# Reading an antibody interface on an Acinetobacter phasin

The starting design is an antibody Fv that sits against a helical surface of a phasin protein from Acinetobacter. All structures and binding outcomes here are computed predictions, with no experiment behind them.

Target sequence: MPTQTHSNNTSKTYDAGDMVDAYSLAYEQMADTSVMLGAIANEFKRTKEYLSNVYNIPESCFNDLKRLIAISNTMIQESAEFNQAQEQKFEIEWEANKKAVSL

Starting design: VH: QVQLQQSGPRLVRPSQTLSLTCAISGDSPRTLYDSRSWIRQSPSRGLEWLGRTLRNGRWRNYYAVSVKSRITVNPDTSRNQFTLQLNSVTPEDTALYYCARNGTDVFLDNTFVYWGQGTLVTVSS VL: QSALTQPASVSGSPGQSITISCTGTSSDVGDGTDVSWYQQHPDKAPKVLLYDVSDRASGVSSRFSGSKSGNTASLTISGLQAEDQADYHCSSLTSDGLFVFGGGTKLTVL

Predicted starting complex, target first:
């Protein structure tokens, strides 16, 4: 039998509920990282506004940093989507395992 | 090619509930920072933001103070739709109603990038 | 919450530059706030022109530029053209997570 359900012996076999918890934590870490990236994007906006207004720095000077922030946002979004999909997958397995045990 | 398609009745009686639906196609709901708004415009007024539902993990609602006691915005993630309910309408709620959504770039999170076609709703007895 | 103040109308001749102002409180327009600008032709939905005060949306001509000083954001249209005749709206996100719009400005090209 390749899997066990509801073991309390701290076995290395996985439990669908433990997988739900792991992917939920990973998702929450991505959501927290997204908040931090939003703050970084806001600081970038303020700095660009200041330098453009006071020193007439061309907007093109900020293109590389703006692109790095945008790429980072895409990576965080994709990771959040993956972790949420995995959480949902194991939630379905967890519910199915509960029904199998109760029969 | 994100598109927002609005539907709902164009005539509503005073004291009833105005209900509109916005269906989004061409893109999936974003898991992080998906902001969906209702905005109205009367011929004598400019644009007026009514409220939004914002997804950042879970959906959270924000409403303009002027309508907060009467408004509900409901997301429907599975259908990629969201609805407006405005209770106890008066003739002053007669307006052209738009739905709108933010962009897909972190720098467009607070910008109305995609707009519905508009629905003129008349509140009259 | 706070209404943003725009002039009701502005006008200019083809080839000229015009500026539309958008004034609010420090929480609505001051340092660190996002200001967006929308163009609206008759019988059409608004279309985003600028976001983050000065950044142009995709496909928007470089004739459109934005700036902010104190509690006033400005949209400048250089090289005015007949198709620029439209309504222009500013918006911001307040610190409470609420959006506000300006009253709108009708631009007439003479």
């Amino acid at each position: 039998m390749p899997t066990q359900t509801h073991s309390n012996n701290t076995s290395k076999t996985y439990d669908a509920g433990d997988m739900v918890d792991a992917y939920s934590l990973a998702y929450e870490q991505m959501a927290d990282t997204s908040v931090m990236l939003g703050a970084i994007a806001n600081e970038f906006k303020r700095t660009k506004e200041y330098l453009s207004n006071v020193y007439n720095i061309p907007e093109s000077c900020f293109n590389d940093l703006k692109r790095l922030i945008a790429i980072s946002n895409t990576m965080i979004q994709e990771s959040a989507e993956f972790n949420q999909a995995q959480e949902q997958k194991f939630e379905i397995e967890w519910e199915a395992n509960k029904k199998a045990v109760s029969l | 090619q994100v598109q927002l398609q609005q539907s709902g009745p164009r005539l509503v009686r005073p004291s009833q509930t105005l209900s509109l639906t916005c269906a989004i196609s061409g893109d999936s709901p974003r898991t992080l920072y998906d902001s969906r708004s209702w905005i109205r415009q009367s011929p004598s007024r400019g644009l007026e933001w009514l409220g939004r539902t914002l997804r950042n993990g879970r959906w959270r609602n924000y409403y303009a103070v002027s309508v907060k006691s009467r408004i509900t915005v409901n997301p429907d993630t599975s259908r990629n739709q969201f609805t407006l309910q405005l209770n106890s309408v008066t003739p002053e709620d007669t307006a052209l109603y738009y739905c709108a959504r933010n962009g897909t770039d972190v720098f467009l999170d607070n910008t109305f990038v995609y707009w519905g076609q508009g629905t003129l709703v008349t509140v009259s007895s | 919450q706070s209404a943003l103040t725009q002039p009701a109308s502005v006008s200019g001749s083809p080839g000229q530059s015009i500026t539309i102002s958008c004034t609010g409180t420090s929480s609505d327009v001051g340092d660190g706030t996002d200001v967006s600008w929308y163009q609206q032709h008759p019988d059409k939905a608004p279309k985003v022109l600028l976001y983050d005060v000065s950044d142009r949306a995709s496909g928007v001509s470089s004739r459109f530029s934005g700036s902010k000083s104190g509690n006033t954001a400005s949209l400048t249209i250089s090289g005015l053209q007949a198709e620029d005749q439209a309504d222009y709206h500013c918006s911001s996100l307040t610190s409470d997570g609420l959006f506000v719009f300006g009253g709108g400005t009708k631009l007439t090209v003479l």

Binder residues carry H: (heavy chain) or L: (light chain), while target residues have no prefix. Numbering is sequential along each chain.

In CDR-H3, H:Val106 rests against Ala41 and Asn73, and H:Phe107 nestles among Ala41, Phe44, Lys45, Lys66 and Ile69. CDR-H1 and CDR-H2 meet the area around Tyr27, Ala80 and Gln84. The light chain supplies salt bridges: L:Asp34 and L:Asp52 to Lys45, L:Asp55 to Lys48 and Lys66, and L:Lys68 to Glu49. This design is the first running best.

## Step 1

Does H:p.Val106Asn make a better or a worse binder?

Prediction: A worse binder. Valine fits against Ala41 and Asn73, whereas the asparagine variant cannot be placed reliably. A polar amide may suit this spot less well than a compact hydrocarbon. Valine stays.

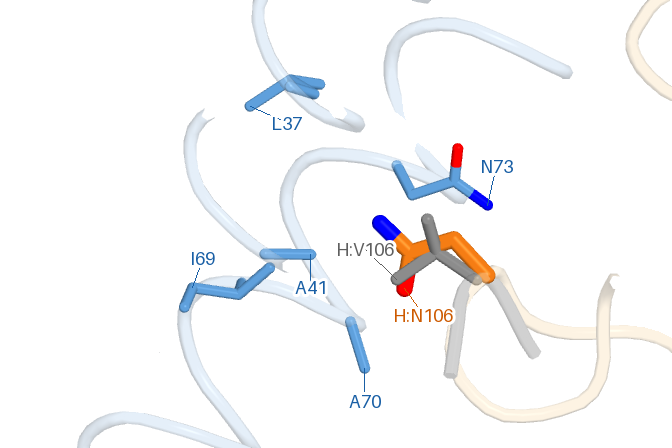
H:p.Val106Asn, with the old side chain gray, the new one orange, and target residues including Ala41 and Asn73 blue. Here and below, any dashes link polar atoms that lie close in one sampled model; the text counts only contacts that most of the models share.

## Step 2

Would H:p.Arg55Phe with L:p.Ser54Thr hurt the binder's grip?

Prediction: No, binding should hold steady. H:Phe55 trades arginine's hydrogen bond to Gln84 for packing against Tyr27, while L:Thr54, like the serine, only grazes Lys48 and Glu59. The H:Gly57 backbone bond to Tyr27 and the L:Asp52 bridge to Lys45 disappear. Gains and losses may cancel, and neither substitution is kept.

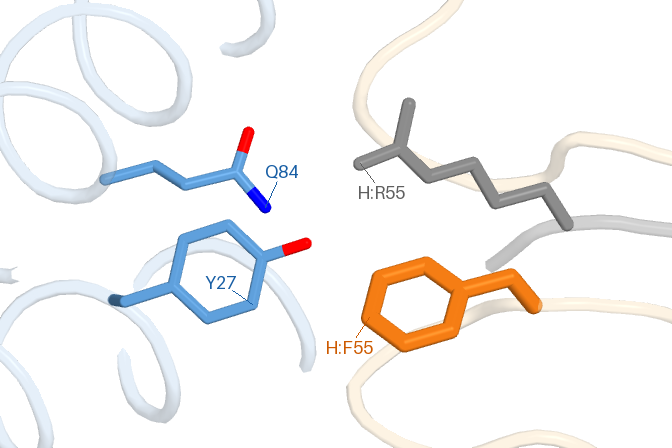
H:p.Arg55Phe with Tyr27 and Gln84.

## Step 3

What verdict would you give H:p.Leu32Lys with L:p.Gly32Arg?

Prediction: Neutral; binding is about flat. H:Leu32 lies against Tyr27, Ala31, Gln77 and Ala80, but lysine merely brushes Gln77. L:Arg32 swaps a faint contact with Arg46 for one with Glu49. CDR-H2 loses its hydrogen bonds to Tyr27 and Gln84, perhaps offset by new packing of H:Phe107 on Ala70 and L:Tyr51 on Lys66. The running best is unchanged.

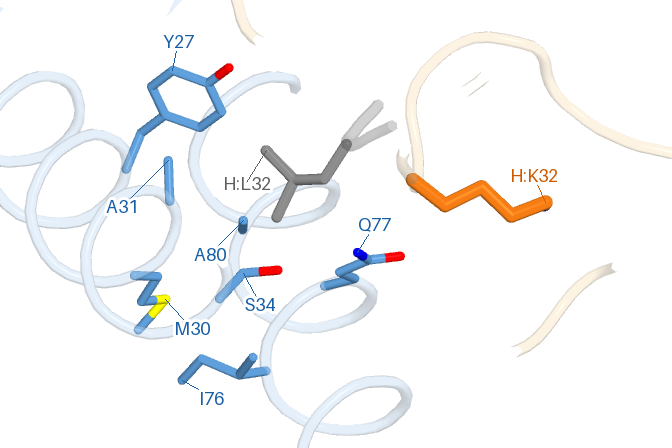
H:p.Leu32Lys with Tyr27, Ala31, Gln77 and Ala80.

## Step 4

Were the binder to carry H:p.Phe107Gln, how would it fare?

Prediction: Likely far worse than the running best. The ring contacts Ala41, Phe44, Lys45, Lys66 and Ile69, and with glutamine no dependable pose emerges. A flexible amide probably cannot replace a flat ring on this largely nonpolar patch. Phenylalanine stays.

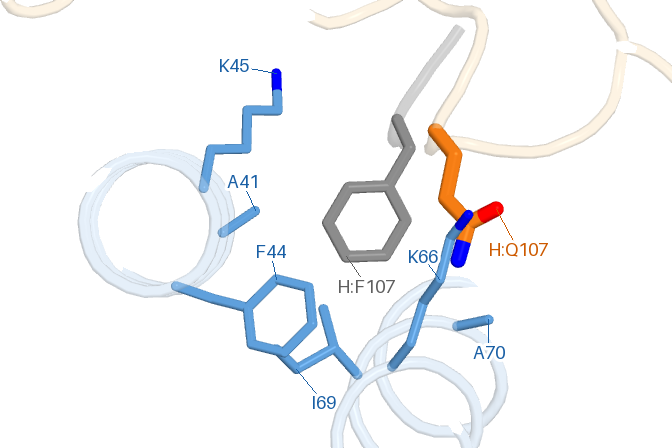
H:p.Phe107Gln laid onto the earlier pose, with Ala41, Phe44, Lys66 and Ile69.

## Step 5

Will the target be bound less tightly after H:p.Pro29Ser?

Prediction: No, more tightly. Neither residue at this CDR-H1 position steadily touches the target, so direct contacts do not explain the gain. Elsewhere, the L:Gly32 backbone bonds to Glu49 and L:Asp52 bridges to Lys48, while H:Thr31 loses its packing and H:Arg55 its bond to Gln84. Removing proline may let the Fv settle differently. The substitution is carried forward.

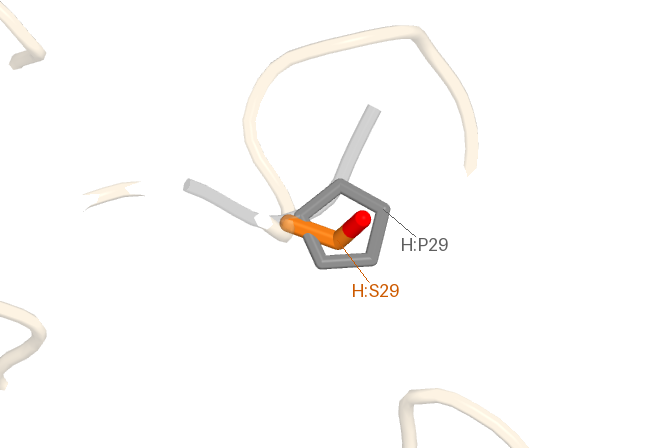
H:p.Pro29Ser, with no target residue close enough to draw.

## Step 6

With L:p.Ala57Pro, is binding tightened or loosened?

Prediction: Seemingly neither. This CDR-L2 position makes no lasting target contact as alanine or proline, which may be why it tolerates the change. Alanine remains.

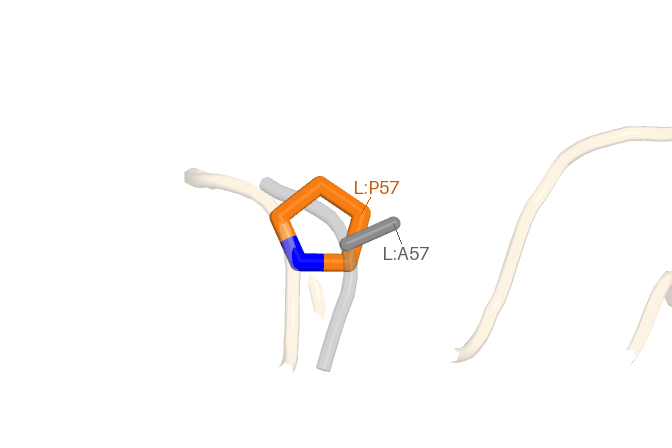
L:p.Ala57Pro, with no target residue close enough to draw.

## Step 7

Do H:p.Asp105Ile and L:p.Asp52Lys together make a better or a worse binder?

Prediction: A far worse binder. H:Asp105 only skims Ala70 and Asn73, while L:Asp52 lies against Lys45 and pairs with Lys48. The variant has no trustworthy pose. Repulsion between lysines is plausible, but this step cannot separate the substitutions. Both are dropped.

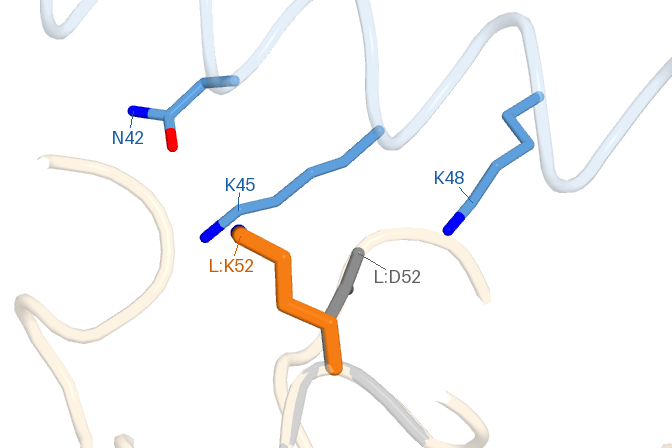
L:p.Asp52Lys laid onto the earlier pose, with Asn42, Lys45 and Lys48.

## Step 8

Would H:p.Asp109Arg hurt the binder's grip?

Prediction: No, it would improve it. The CDR-H3 aspartate has no steady target contact, whereas arginine hydrogen-bonds to both the backbone and side chain of Ser34. Its length and hydrogen-bond donors probably let it engage a site that aspartate cannot. This becomes the running best.

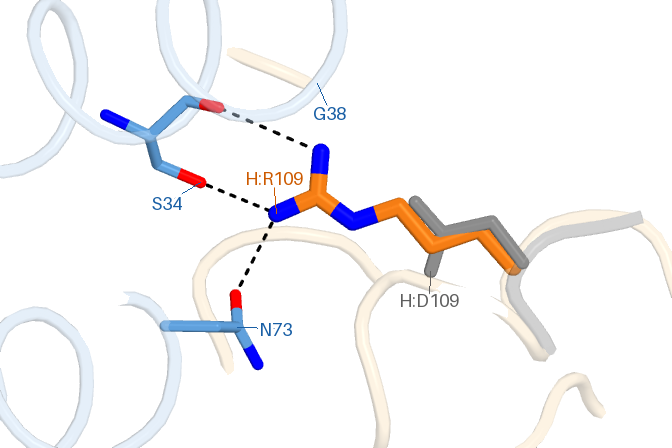
H:p.Asp109Arg with Ser34, Gly38 and Asn73.

## Step 9

What verdict would you give H:p.Val106Tyr?

Prediction: Unfavourable; binding drops sharply. Tyrosine keeps valine's partners, adds Leu37, Gly38 and Ile69, and bonds to the Gly38 backbone. However, H:Phe107 loses Ala41 and Lys45, and H:Arg109 loses its bond to the Ser34 backbone. The bulky ring seems to gain contacts at its neighbours' expense, and it is not kept.

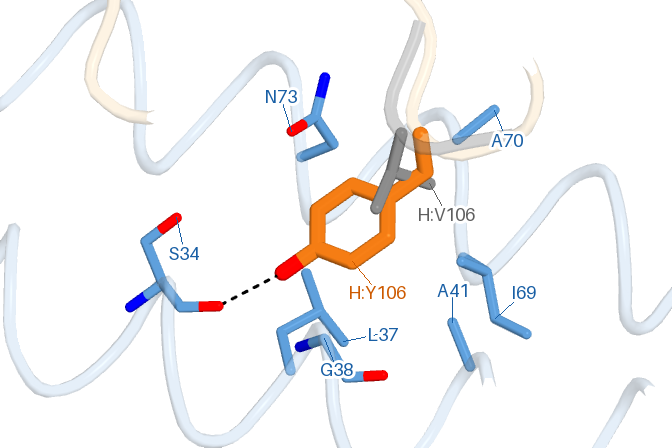
H:p.Val106Tyr with Leu37, Gly38, Ala41, Ile69 and Asn73.

## Step 10

Were the binder to carry H:p.Phe107His, how would it fare?

Prediction: Likely on par with the running best. Histidine retains Phe44, Lys66 and Ile69, gives up Ala41 and Lys45, and adds Ala70 and a hydrogen bond to the Lys66 backbone. H:Val106 also reaches Ile69, and L:Tyr51 engages Lys66. Set beside glutamine's result, this suggests that a flat ring matters more than strict hydrophobicity. Phenylalanine is retained.

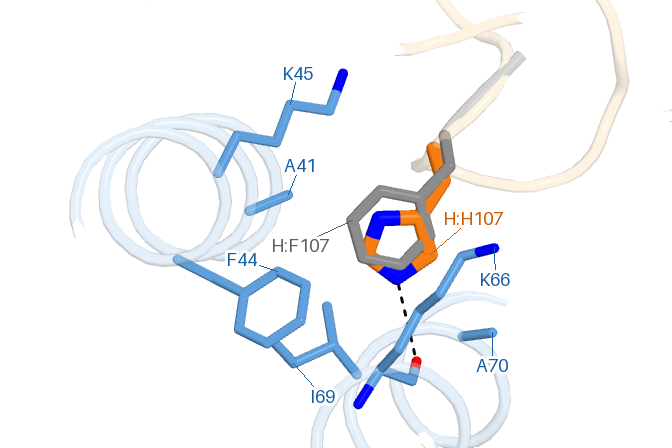
H:p.Phe107His with Phe44, Lys66, Ile69 and Ala70.

## Step 11

Will the target be bound less tightly after H:p.Ser28His and H:p.Asn56Trp?

Prediction: Yes, much less tightly. H:His28 grazes Glu81 as serine does, and H:Trp56 turns a light touch on Val35 into packing. Meanwhile H:Arg109 loses its Ser34 backbone bond. Added bulk may shift the heavy-chain loops, though neither substitution can be blamed alone. Both are discarded.

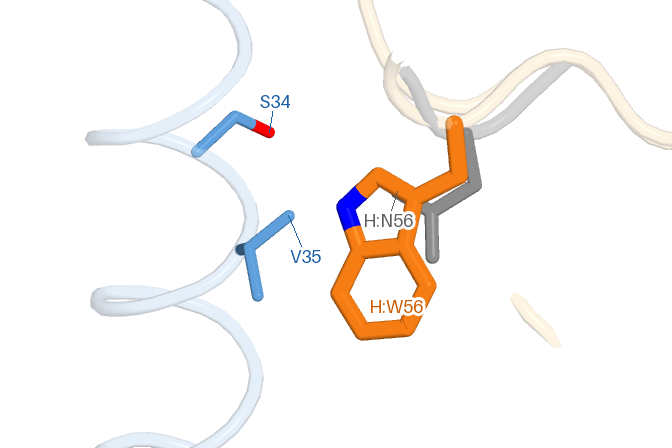
H:p.Asn56Trp with Ser34 and Val35.

## Step 12

With H:p.Val106Gln, is binding tightened or loosened?

Prediction: Greatly loosened, by the look of it. Glutamine keeps Ala41 and Asn73 and adds Ile69, but H:Phe107 leaves Ala41 and H:Arg109 again loses the Ser34 backbone. Asparagine, tyrosine and glutamine all fall short, so the site appears to prefer something small and nonpolar. Valine stays.

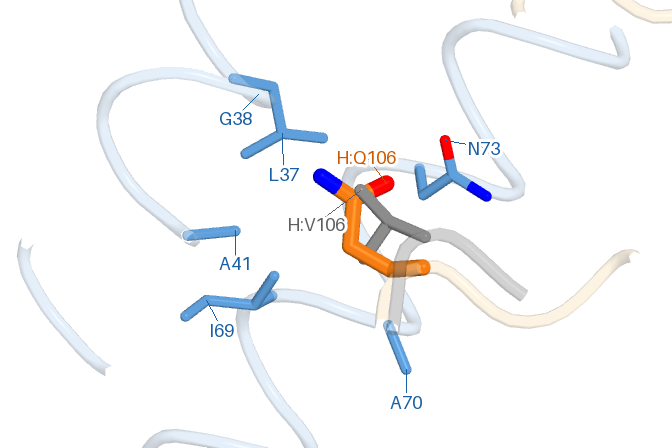
H:p.Val106Gln with Ala41, Ile69 and Asn73.

## Step 13

Does H:p.Asn110Asp make a better or a worse binder?

Prediction: A worse binder. Aspartate turns a glancing contact with Lys45 into a salt bridge, yet the H:Thr104 backbone loses its bond to Asn73, and H:Arg109 its bond to the Ser34 backbone. The new attraction may pull CDR-H3 out of position. Asparagine remains.

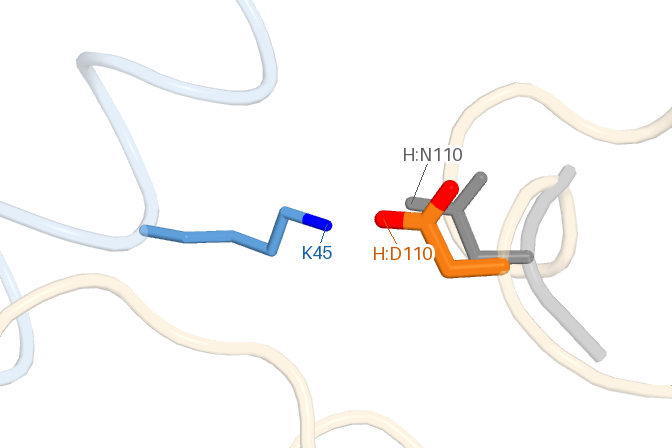
H:p.Asn110Asp with Lys45.

## Step 14

Would H:p.Thr111Val with L:p.Tyr51Asp hurt the binder's grip?

Prediction: No, it would improve it. Neither H:Thr111 nor H:Val111 steadily contacts the target, and framework residue L:Asp51 loses tyrosine's faint touch on Lys66. Elsewhere, H:Phe107 gains packing against Ala70, and L:Asp34 against Lys45. The benefit looks indirect, perhaps through loop shape or added negative charge, and neither substitution can take sole credit. Both are carried forward.

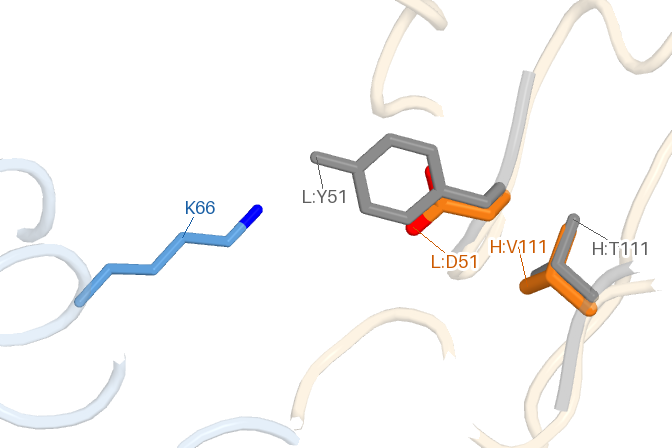
L:p.Tyr51Asp and H:p.Thr111Val with Lys66.

## Step 15

What verdict would you give L:p.Asp52Lys alone?

Prediction: Unfavourable; binding falls steeply. Lysine still lies against Lys45, but the salt bridge to Lys48 is gone and H:Phe107 loses Ala70. A positive charge facing target lysines is the likely problem. It could also account for step 7, although H:p.Asp105Ile remains untested alone. Aspartate stays.

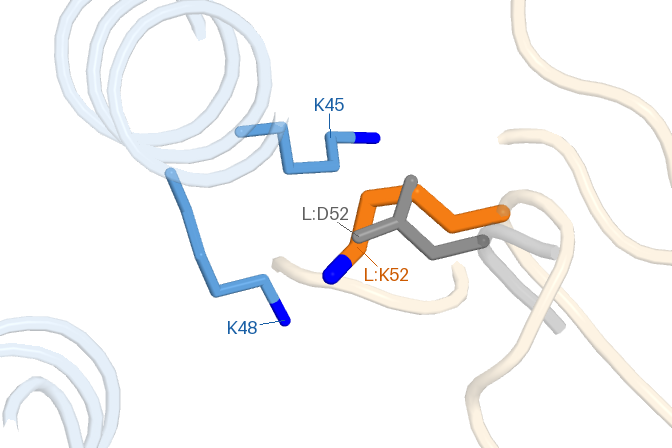
L:p.Asp52Lys with Lys45 and Lys48.

## What this target wants

The overall best design comes from step 14 and carries H:p.Pro29Ser, H:p.Asp109Arg, H:p.Thr111Val and L:p.Tyr51Asp. It is predicted to bind far better than the start, with a confidently modelled interface.

Final design: VH: QVQLQQSGPRLVRPSQTLSLTCAISGDSSRTLYDSRSWIRQSPSRGLEWLGRTLRNGRWRNYYAVSVKSRITVNPDTSRNQFTLQLNSVTPEDTALYYCARNGTDVFLRNVFVYWGQGTLVTVSS VL: QSALTQPASVSGSPGQSITISCTGTSSDVGDGTDVSWYQQHPDKAPKVLLDDVSDRASGVSSRFSGSKSGNTASLTISGLQAEDQADYHCSSLTSDGLFVFGGGTKLTVL

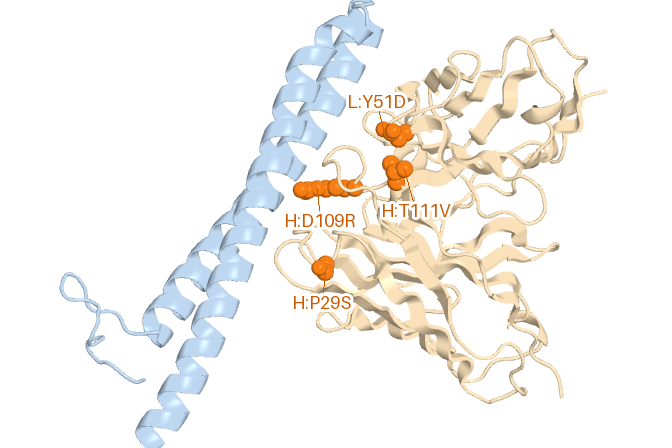
The whole final complex, with the target pale blue, the binder pale orange, and side chains that differ from the start as orange spheres.

The predictions favour an interface centred on CDR-H3. They call for a small nonpolar side chain at H:106 against Ala41 and Asn73, an aromatic ring at H:107 beside Phe44 and Ile69, and arginine at H:109 reaching Ser34.

On the light chain, they favour acidic residues facing Lys45, Lys48 and Lys66. L:Asp52 has the direct evidence, while L:Asp34 and L:Asp55 form further bridges and L:Lys68 pairs with Glu49. Serine at H:29 and the pairing of H:Val111 with L:Asp51 appear to help indirectly. H:Leu32 and H:Arg55 cover the Tyr27 end, which seems more tolerant of change.

The predictions argue against bulk or polarity at H:106, a flexible amide at H:107 and positive charge at L:52. They also discourage new contacts that cost H:Arg109 its bond to the Ser34 backbone, since every variant that loses it is predicted to bind less well.